# Reading a minibinder's interface with MacB

The target, from the macrolide export ATP-binding/permease protein MacB: MSLIALQNVTKIFNRGRPDEFTALSEVNLEIESCRLTVFRGPSGSGKTTLLSIVGCMTKPTMGRVFVQGQEVTSLPERFLTDIRRHAFGFIFQQFHLLPGISALENVILPAYPSGEKLSILKKRGERLLDLLELSSRATASVEWLSGGEAQRVAIARALINDPSIVTADEPTAHLDTKLSRDFMAIMERLKSEGKTILITSHDPLIYESATVDRVLDMRDGRILSEGQGT

The starting minibinder, 76 residues long: RSVYDELLEALEEQKRKYPGSSILADFIVYVEQWFNPGDSDETMIKAIELILKVLRNMGNPAYDAILELYREVISR

Predicted starting complex, target first:
């Protein structure tokens, strides 16, 4: 049984307007749990839109989306929010860390709705930063972090709610070779702990990694046909 | 009308008033991504307090409007 399924998913932005744009066209996809899948393709191929739909951040225009055996295509926003909170951790290309607050404060943001005491959330966030070798920067403002440090804060934030699914959208686009390898080493550890990982990338250091279980090519909003024997 | 709805309306109004302030769009994404109208006022107050801290630390002109919302909500 697939953990995530897309059935004939199409996404059109600005439909019916002069700037109408089809980002995904009739996408069919099945993702098995505890695997690392890379969606490979150039800018504009639809990779970011695909991850947004999978992660319940954007609704498809047509087609059906299933997450953990539940159809989520037309669920009310409260239910989608619950799925995002509990099932998904998100790592964005630009990280989207909030300025003017600390690294630790950024890590715990997705856990605020749980209602847990702030002291408990901070301890959990500190533990994650320690595991990512960033304890010394916990109180630092995110504006002062290097690209690699910001990446680790974004990873910690993605993990704060202990999700089973981690999505990463072009996570190494702004990183040098060493930091890209460090990122994949962290992903390997997460996969070995039972996480399901979805990465969009056009970086060979990502899609050629031995950690990757499956590479799917995207072009012009479509997943290209493949003859995988899995 | 929920505090969630009031917060989003205030942020959208401030975004229109200060279109060059990218942080306001980031706050809208943050609220929409992680919160919903069913969240308690207590939970939403925490979100507002965080937003105020960021706006104050940045010296962002939207601070006063969000502070006014905060004061109104906590007085209920």
């Amino acid at each position: 049984m697939s953990l995530i399924a897309l059935q004939n998913v199409t996404k059109i932005f600005n439909r019916g307007r002069p700037d109408e744009f089809t980002a995904l066209s009739e996408v069919n996809l099945e993702i098995e749990s505890c695997r690392l899948t890379v969606f490979r393709g150039p800018s504009g191929s639809g990779k970011t839109t695909l991850l947004s739909i999978v992660g319940c951040m954007t609704k498809p225009t047509m087609g059906r989306v299933f997450v953990q055996g539940q159809e989520v295509t037309s669920l009310p926003e409260r239910f989608l929010t619950d799925i995002r909170r509990h099932a998904f951790g998100f790592i964005f290309q630009q990280f989207h860390l909030l300025p003017g607050i600390s690294a630790l404060e950024n890590v715990i943001l997705p856990a605020y709705p749980s209602g847990e005491k702030l002291s408990i959330l901070k301890k959990r966030g500190e533990r994650l930063l320690d595991l990512l070798e960033l304890s010394s920067r916990a109180t630092a403002s995110v504006e002062w972090l290097s690209g690699g440090e910001a990446q680790r804060v974004a990873i910690a934030r993605a993990l704060i709610n202990d999700p089973s699914i981690v999505t990463a959208d072009e996570p190494t686009a702004h990183l040098d070779t060493k930091l890209s390898r460090d990122f994949m080493a962290i992903m390997e550890r997460l996969k070995s702990e039972g996480k399901t990982i979805l990465i969009t990338s056009h970086d060979p250091l990502i899609y050629e990694s031995a950690t990757v279980d499956r590479v799917l090519d995207m072009r012009d909003g479509r997943i290209l046909s493949e003859g995988q024997g899995t | 009308r929920s505090v969630y709805d009031e917060l989003l309306e205030a942020l959208e109004e401030q975004k229109r008033k200060y279109p060059g302030s990218s942080i306001l769009a980031d706050f809208i994404v943050y609220v929409e991504q992680w919160f919903n109208p069913g969240d308690s006022d207590e939970t939403m107050i925490k979100a507002i307090e965080l937003i105020l801290k960021v706006l104050r630390n940045m010296g962002n002109p939207a601070y006063d409007a969000i502070l006014e919302l905060y004061r109104e909500v906590i007085s209920r």

The site on MacB combined nonpolar and charged surfaces. Target Arg84 and Arg85 lay in a helix, a loop ran through His96 to Ile101, and a helical stretch presented Glu105, Leu109, Tyr112 and Pro113. The binder approached with helices 2 and 3 and the loop between them.

Nothing here was measured experimentally; structures and binding effects alike were computed predictions. Each design placed one mutation in the incumbent, the best binder up to that point.

## The connecting loop and its flanking helices

D39W was predicted to destabilize the complex greatly. In the binder's loop, Asp39 had formed a salt bridge with target Arg85, whereas the tryptophan could not be placed with confidence. Losing the charge pair was a likely cause, though what the indole did in its place remained uncertain.

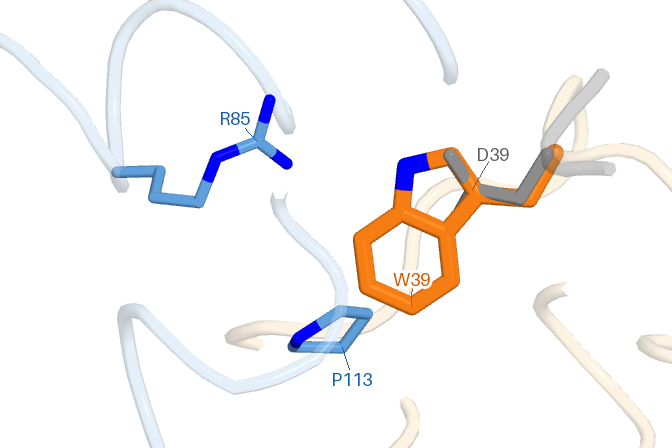
D39W, with the old side chain in gray, the new one in orange, and target Arg85 and Pro113 in blue. Dashes in these pictures mark polar contacts in a single prediction; a bond that most other predictions lack is treated as absent in the text.

F27W left predicted stability about the same and was not kept. On binder helix 2, Phe27 had only grazed target Leu98, while tryptophan rested against both Leu98 and Leu109. Binder Tyr30 gained hydrogen bonds, but binder Leu50 lost its contact with target Leu109, so gains and losses may have cancelled.

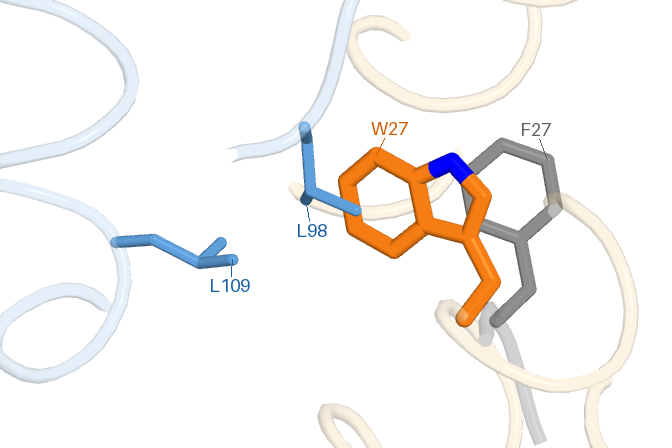
F27W beside target Leu98 and Leu109.

K46R was predicted to stabilize the complex greatly, and this design became the incumbent. Lys46, on binder helix 3, had made only glancing contact with target Tyr112. Arginine lay against target Tyr112 and Leu118 and hydrogen-bonded to the backbone of Tyr112 and Glu116. Its broad, flat guanidinium group can pack and donate hydrogen bonds at once, which plausibly helped in this design.

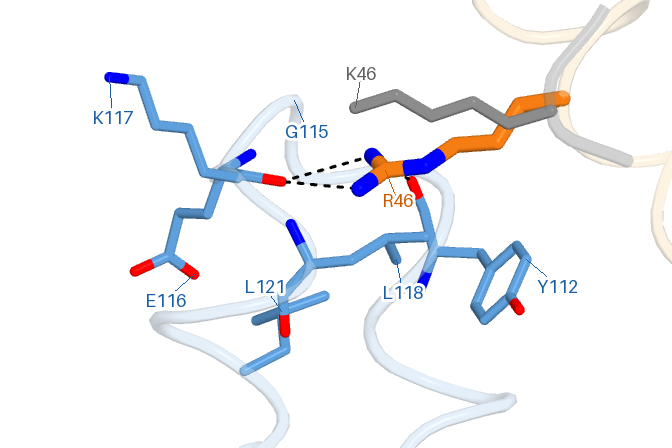
K46R with target Tyr112, Glu116, Leu118 and their neighbors.

## The aromatic surface around helix 2

With V29F, the complex was predicted to be more stable, and the mutation was carried forward. Valine on binder helix 2 had found no lasting partner, but phenylalanine reached target Met57 and Phe92. The larger ring probably covered nonpolar surface beyond valine's reach. Binder Asp26 and Tyr30 also gained hydrogen bonds to target His96, although binder Trp34 lost packing against target Arg84 and Arg85.

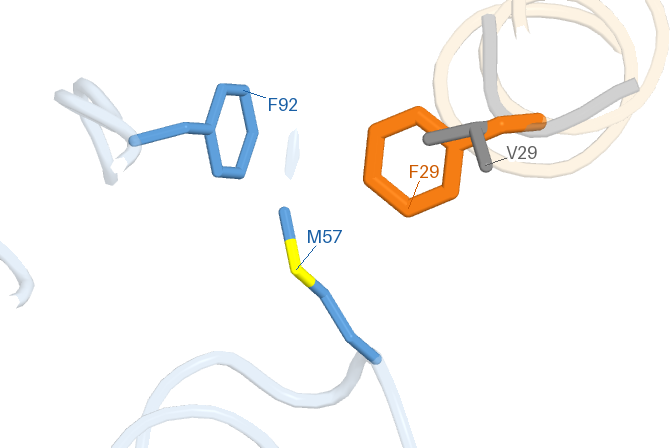
V29F near target Met57 and Phe92.

Q33Y made no appreciable difference to predicted stability, so the incumbent stood. Like the glutamine it replaced on helix 2, tyrosine leaned on target Met57 and Arg84 and kept a backbone hydrogen bond to Arg84. Glutamine's additional hydrogen bond to that arginine disappeared, and the ring found no new partner.

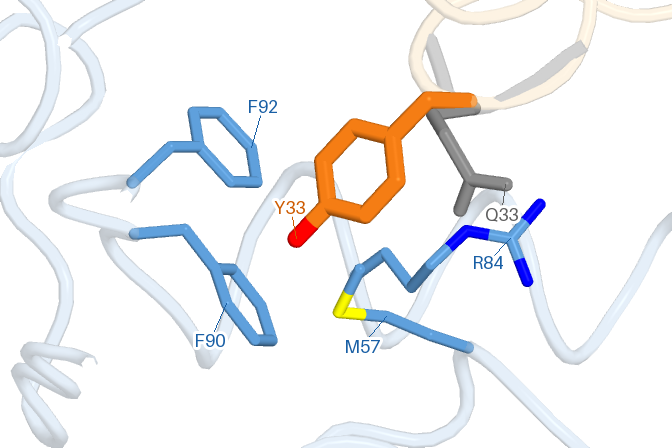
Q33Y among target Met57, Arg84, Phe90 and Phe92.

F35Y was also neutral in the prediction and was set aside. In the binder's loop, Phe35 had touched target Leu109, Tyr112 and Pro113, of which tyrosine retained only Pro113. New hydrogen bonds, from binder Asn36 to target Thr81 and from binder Arg46 to the backbone of target Tyr112, may have compensated.

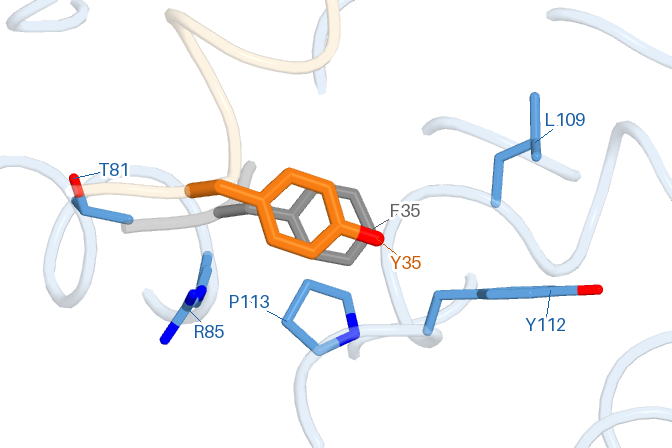
F35Y with target Thr81, Arg85, Leu109, Tyr112 and Pro113.

Y30N was predicted to stabilize the complex and joined K46R and V29F in the incumbent. Asparagine on helix 2 preserved tyrosine's hydrogen bond to the backbone of target His96 and its contact with Leu109, while giving up packing on target His96 and Leu98 and a hydrogen bond to Arg157. Meanwhile, binder Phe29 gained contact with target His96, and binder Gln33 and Trp34 with target Phe92, as contacts with target Met57 fell away. The smaller side chain may have let its neighbors settle more favorably.

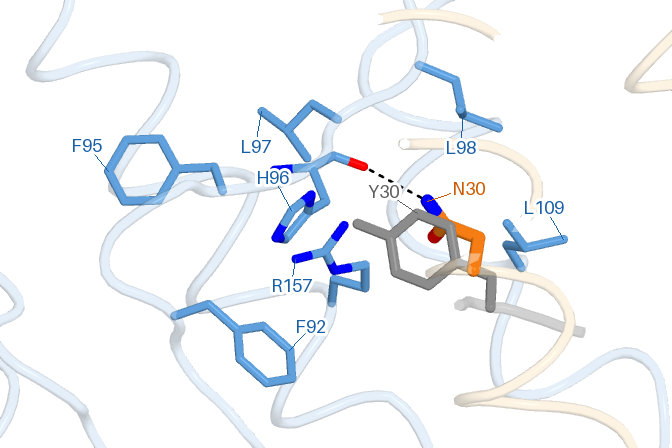
Y30N amid target residues including Phe92, His96, Leu98, Leu109 and Arg157.

## Helix 3 and the loop beside target Pro113

N57Q was predicted to destabilize the complex. Asn57, on binder helix 3, had sat against target Gly100 and hydrogen-bonded to its backbone. Glutamine kept the contact but not the bond. Both carry an amide, so the extra methylene probably put that group out of register.

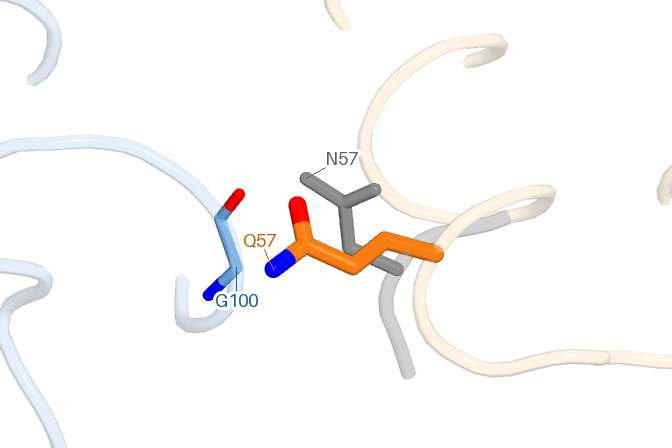
N57Q next to target Gly100.

R46Y brought a large predicted destabilization. Tyrosine packed against target Tyr112 and hydrogen-bonded to it, but lacked arginine's contact with target Leu118 and its bond to the Glu116 backbone. Binder Thr43 and Leu50 also lost contacts, suggesting that a rigid, uncharged ring suited this part of helix 3 less well than a flexible, basic chain.

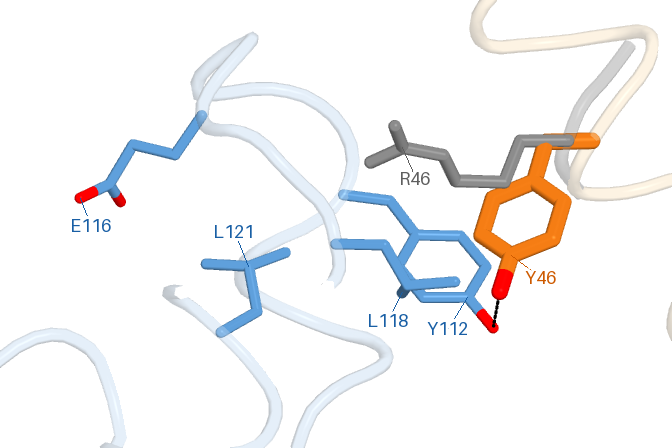
R46Y with target Tyr112, Glu116, Leu118 and Leu121.

D39F was predicted to destabilize the complex severely. Phenylalanine still touched target Pro113, as aspartate had, but the salt bridge to target Arg85 was gone, along with binder Trp34's backbone hydrogen bond to that arginine. Together with D39W, this pointed to a need for the negative charge, although both replacements also added bulk.

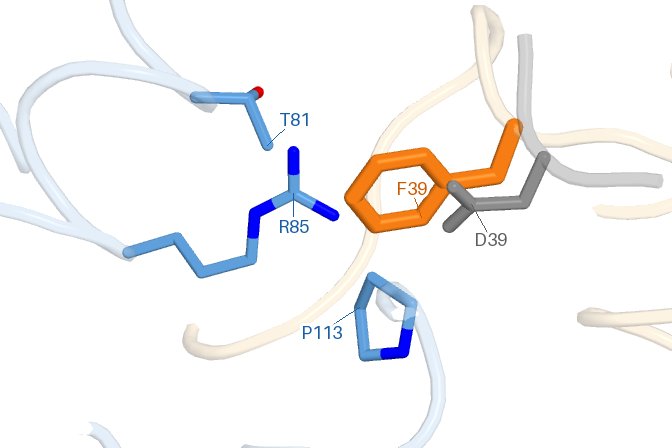
D39F near target Thr81, Arg85 and Pro113.

For F35A, the prediction was a far less stable complex. Alanine merely brushed target Thr81 and Arg85, where phenylalanine had spanned target Leu109, Tyr112 and Pro113. Binder Glu32 and Gln33 gained backbone hydrogen bonds to target Arg84, apparently too little to compensate. Since tyrosine had been tolerated, this loop position seemed to need a large side chain such as a ring.

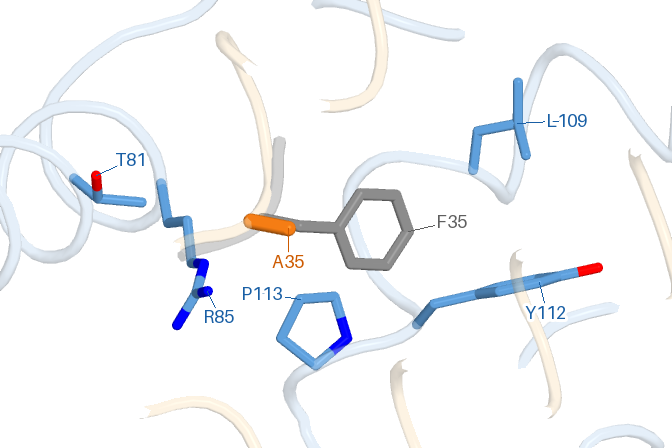
F35A with target Thr81, Arg85, Leu109, Tyr112 and Pro113.

R46K left the complex about as stable in the prediction, and arginine stayed. Lysine packed against target Tyr112 without reaching Leu118 or the Glu116 backbone. The contacts did not explain why undoing a large earlier gain cost so little. Binder positions 29 and 30 had changed in between, and a mutation's value can depend on the surrounding sequence.

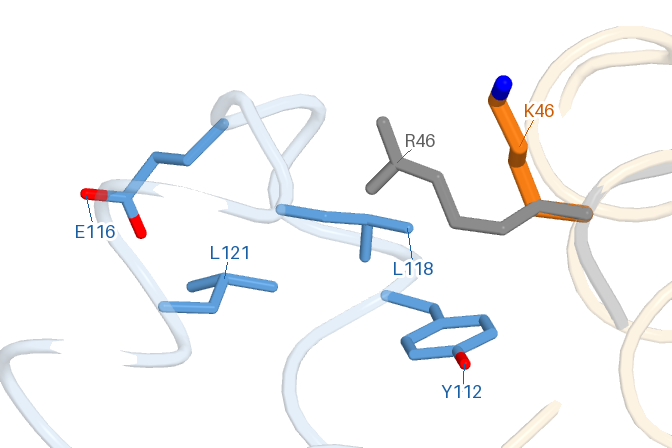
R46K beside target Tyr112, Glu116, Leu118 and Leu121.

V54S had essentially no predicted effect and was not adopted. Valine on helix 3 had rested on target Pro99 and Ile101, whereas serine hydrogen-bonded to the Pro99 backbone. This target loop offered both nonpolar side chains and accessible backbone, and one kind of contact seemed able to replace the other.

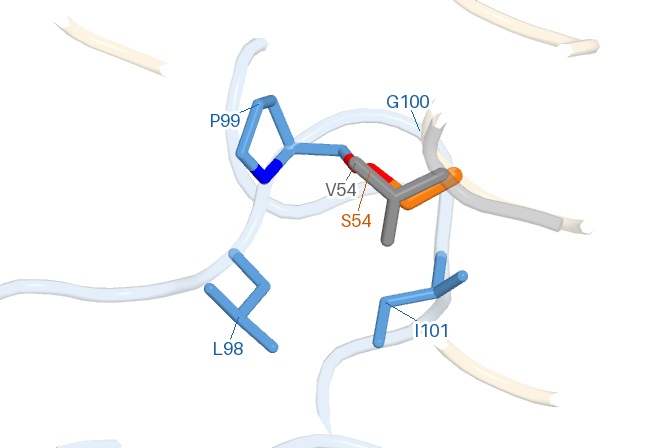
V54S along target Leu98, Pro99, Gly100 and Ile101.

## Both helices along target Phe90 to Ile101

Q33M was predicted neither to stabilize nor to destabilize the complex, leaving the incumbent in place. Methionine exchanged glutamine's contact with target Phe92 for packing on Met57, Arg84 and Phe90 and a backbone hydrogen bond to Arg84. Binder Trp34, however, lost touch with target Phe92 and Leu109, which may have offset the gain.

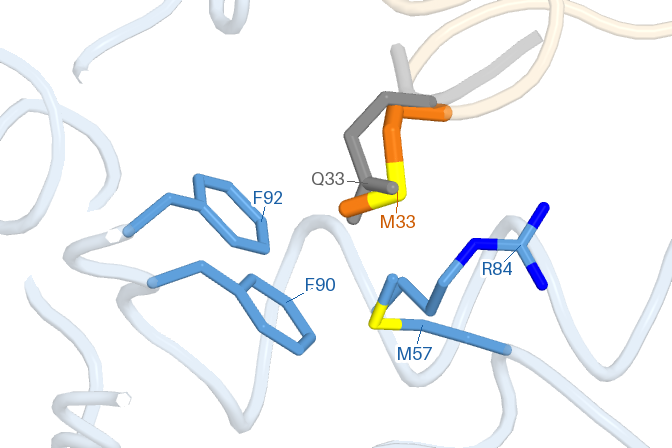
Q33M among target Met57, Arg84, Phe90 and Phe92.

N57D destabilized the modelled complex. Aspartate held no persistent contact with the target, whereas asparagine had bonded to the backbone of target Gly100. The two are nearly the same size, but a carboxylate cannot donate a hydrogen bond. Read alongside N57Q, this suggested that both length and a donor group mattered.

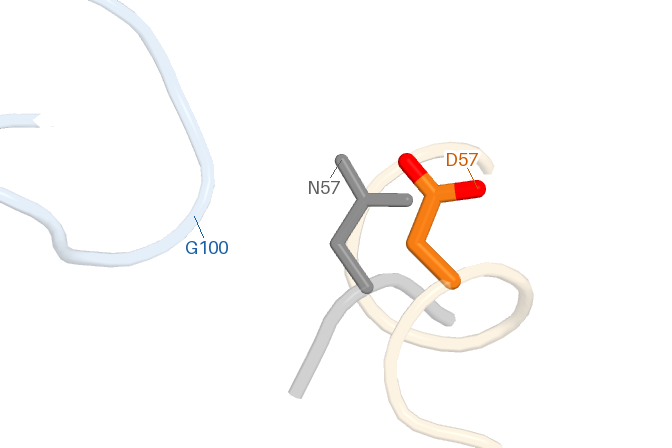
N57D next to target Gly100.

F27Y was predicted to destabilize the complex sharply. Either ring lay against target Leu98, so the direct contact did not explain the result. Elsewhere, binder Asp26, Leu50 and Val54 lost packing on target His96, Leu109 and Pro99, respectively. Because the larger tryptophan had been tolerated in an earlier background, a poorly accommodated hydroxyl seemed likelier than size alone.

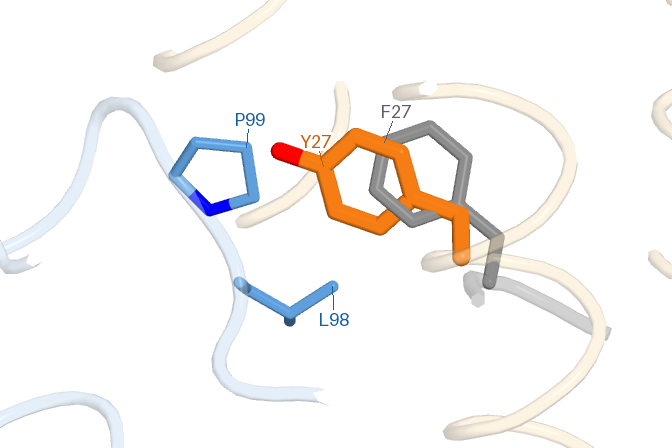
F27Y beside target Leu98 and Pro99.

F29T caused a large drop in predicted stability. Phenylalanine had lain against target Phe92 and His96, while threonine scarcely reached His96, and binder Asp26 lost its hold on that histidine too. Threonine is short and branched like the original valine, reinforcing the inference that this position benefited from a ring's reach.

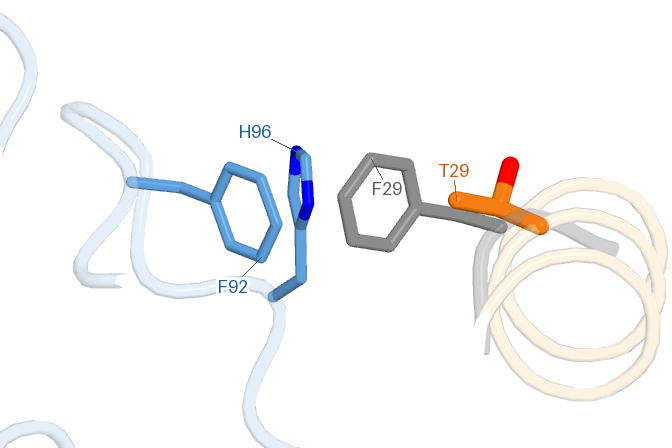
F29T near target Phe92 and His96.

L50H was predicted to destabilize the complex greatly. From helix 3, leucine had bridged target Ile101, Glu105, Leu109 and Tyr112. Histidine kept only Tyr112, adding a hydrogen bond to it. That bond probably could not repay the loss of broad packing in a largely nonpolar patch.

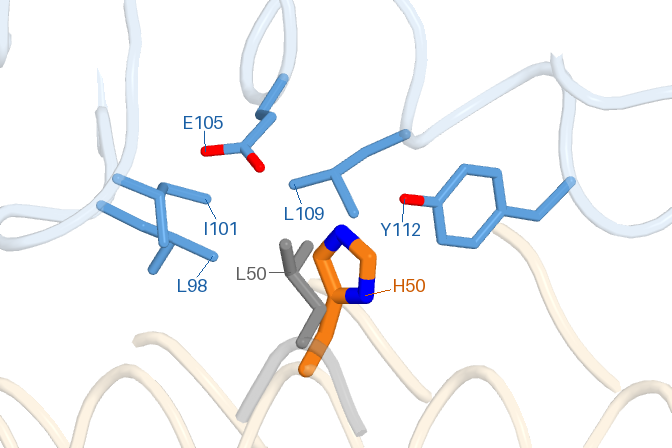
L50H with target Leu98, Ile101, Glu105, Leu109 and Tyr112.

## The whole interface

The best design carried V29F, Y30N and K46R, and was predicted to form a far more stable complex than the starting binder, with a confidently modelled interface.

Its sequence: RSVYDELLEALEEQKRKYPGSSILADFIFNVEQWFNPGDSDETMIRAIELILKVLRNMGNPAYDAILELYREVISR

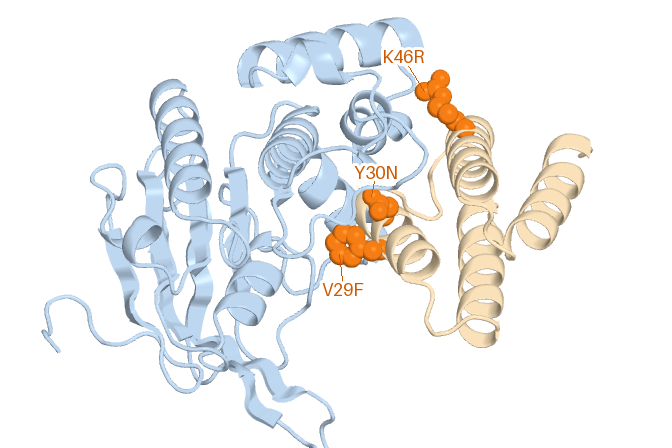
The final complex, with the target in pale blue, the binder in pale orange, and binder Phe29, Asn30 and Arg46 as orange spheres.

The predictions favored a binder with substantial nonpolar side chains: Phe29 against target Phe92 and His96, a ring at position 35 against target Pro113, and Leu50 between target Ile101 and Tyr112. Binder Trp34 also made broad contact, though no mutation tested it.

Around this core, they favored well-matched polar groups on the binder: Asp39 paired with target Arg85, and Asn30 and Asn57 bonded to the target backbone at His96 and Gly100. Binder position 46 did best with a long, basic side chain, arginine far outperforming lysine in one background and matching it in another. Binder position 33 accepted tyrosine or methionine, and position 54 accepted serine.

The predictions argued against giving the binder aromatic rings at 39, tyrosine at 27 or 46, small side chains at 29 or 35, histidine at 50, or a longer or acidic substitute for Asn57.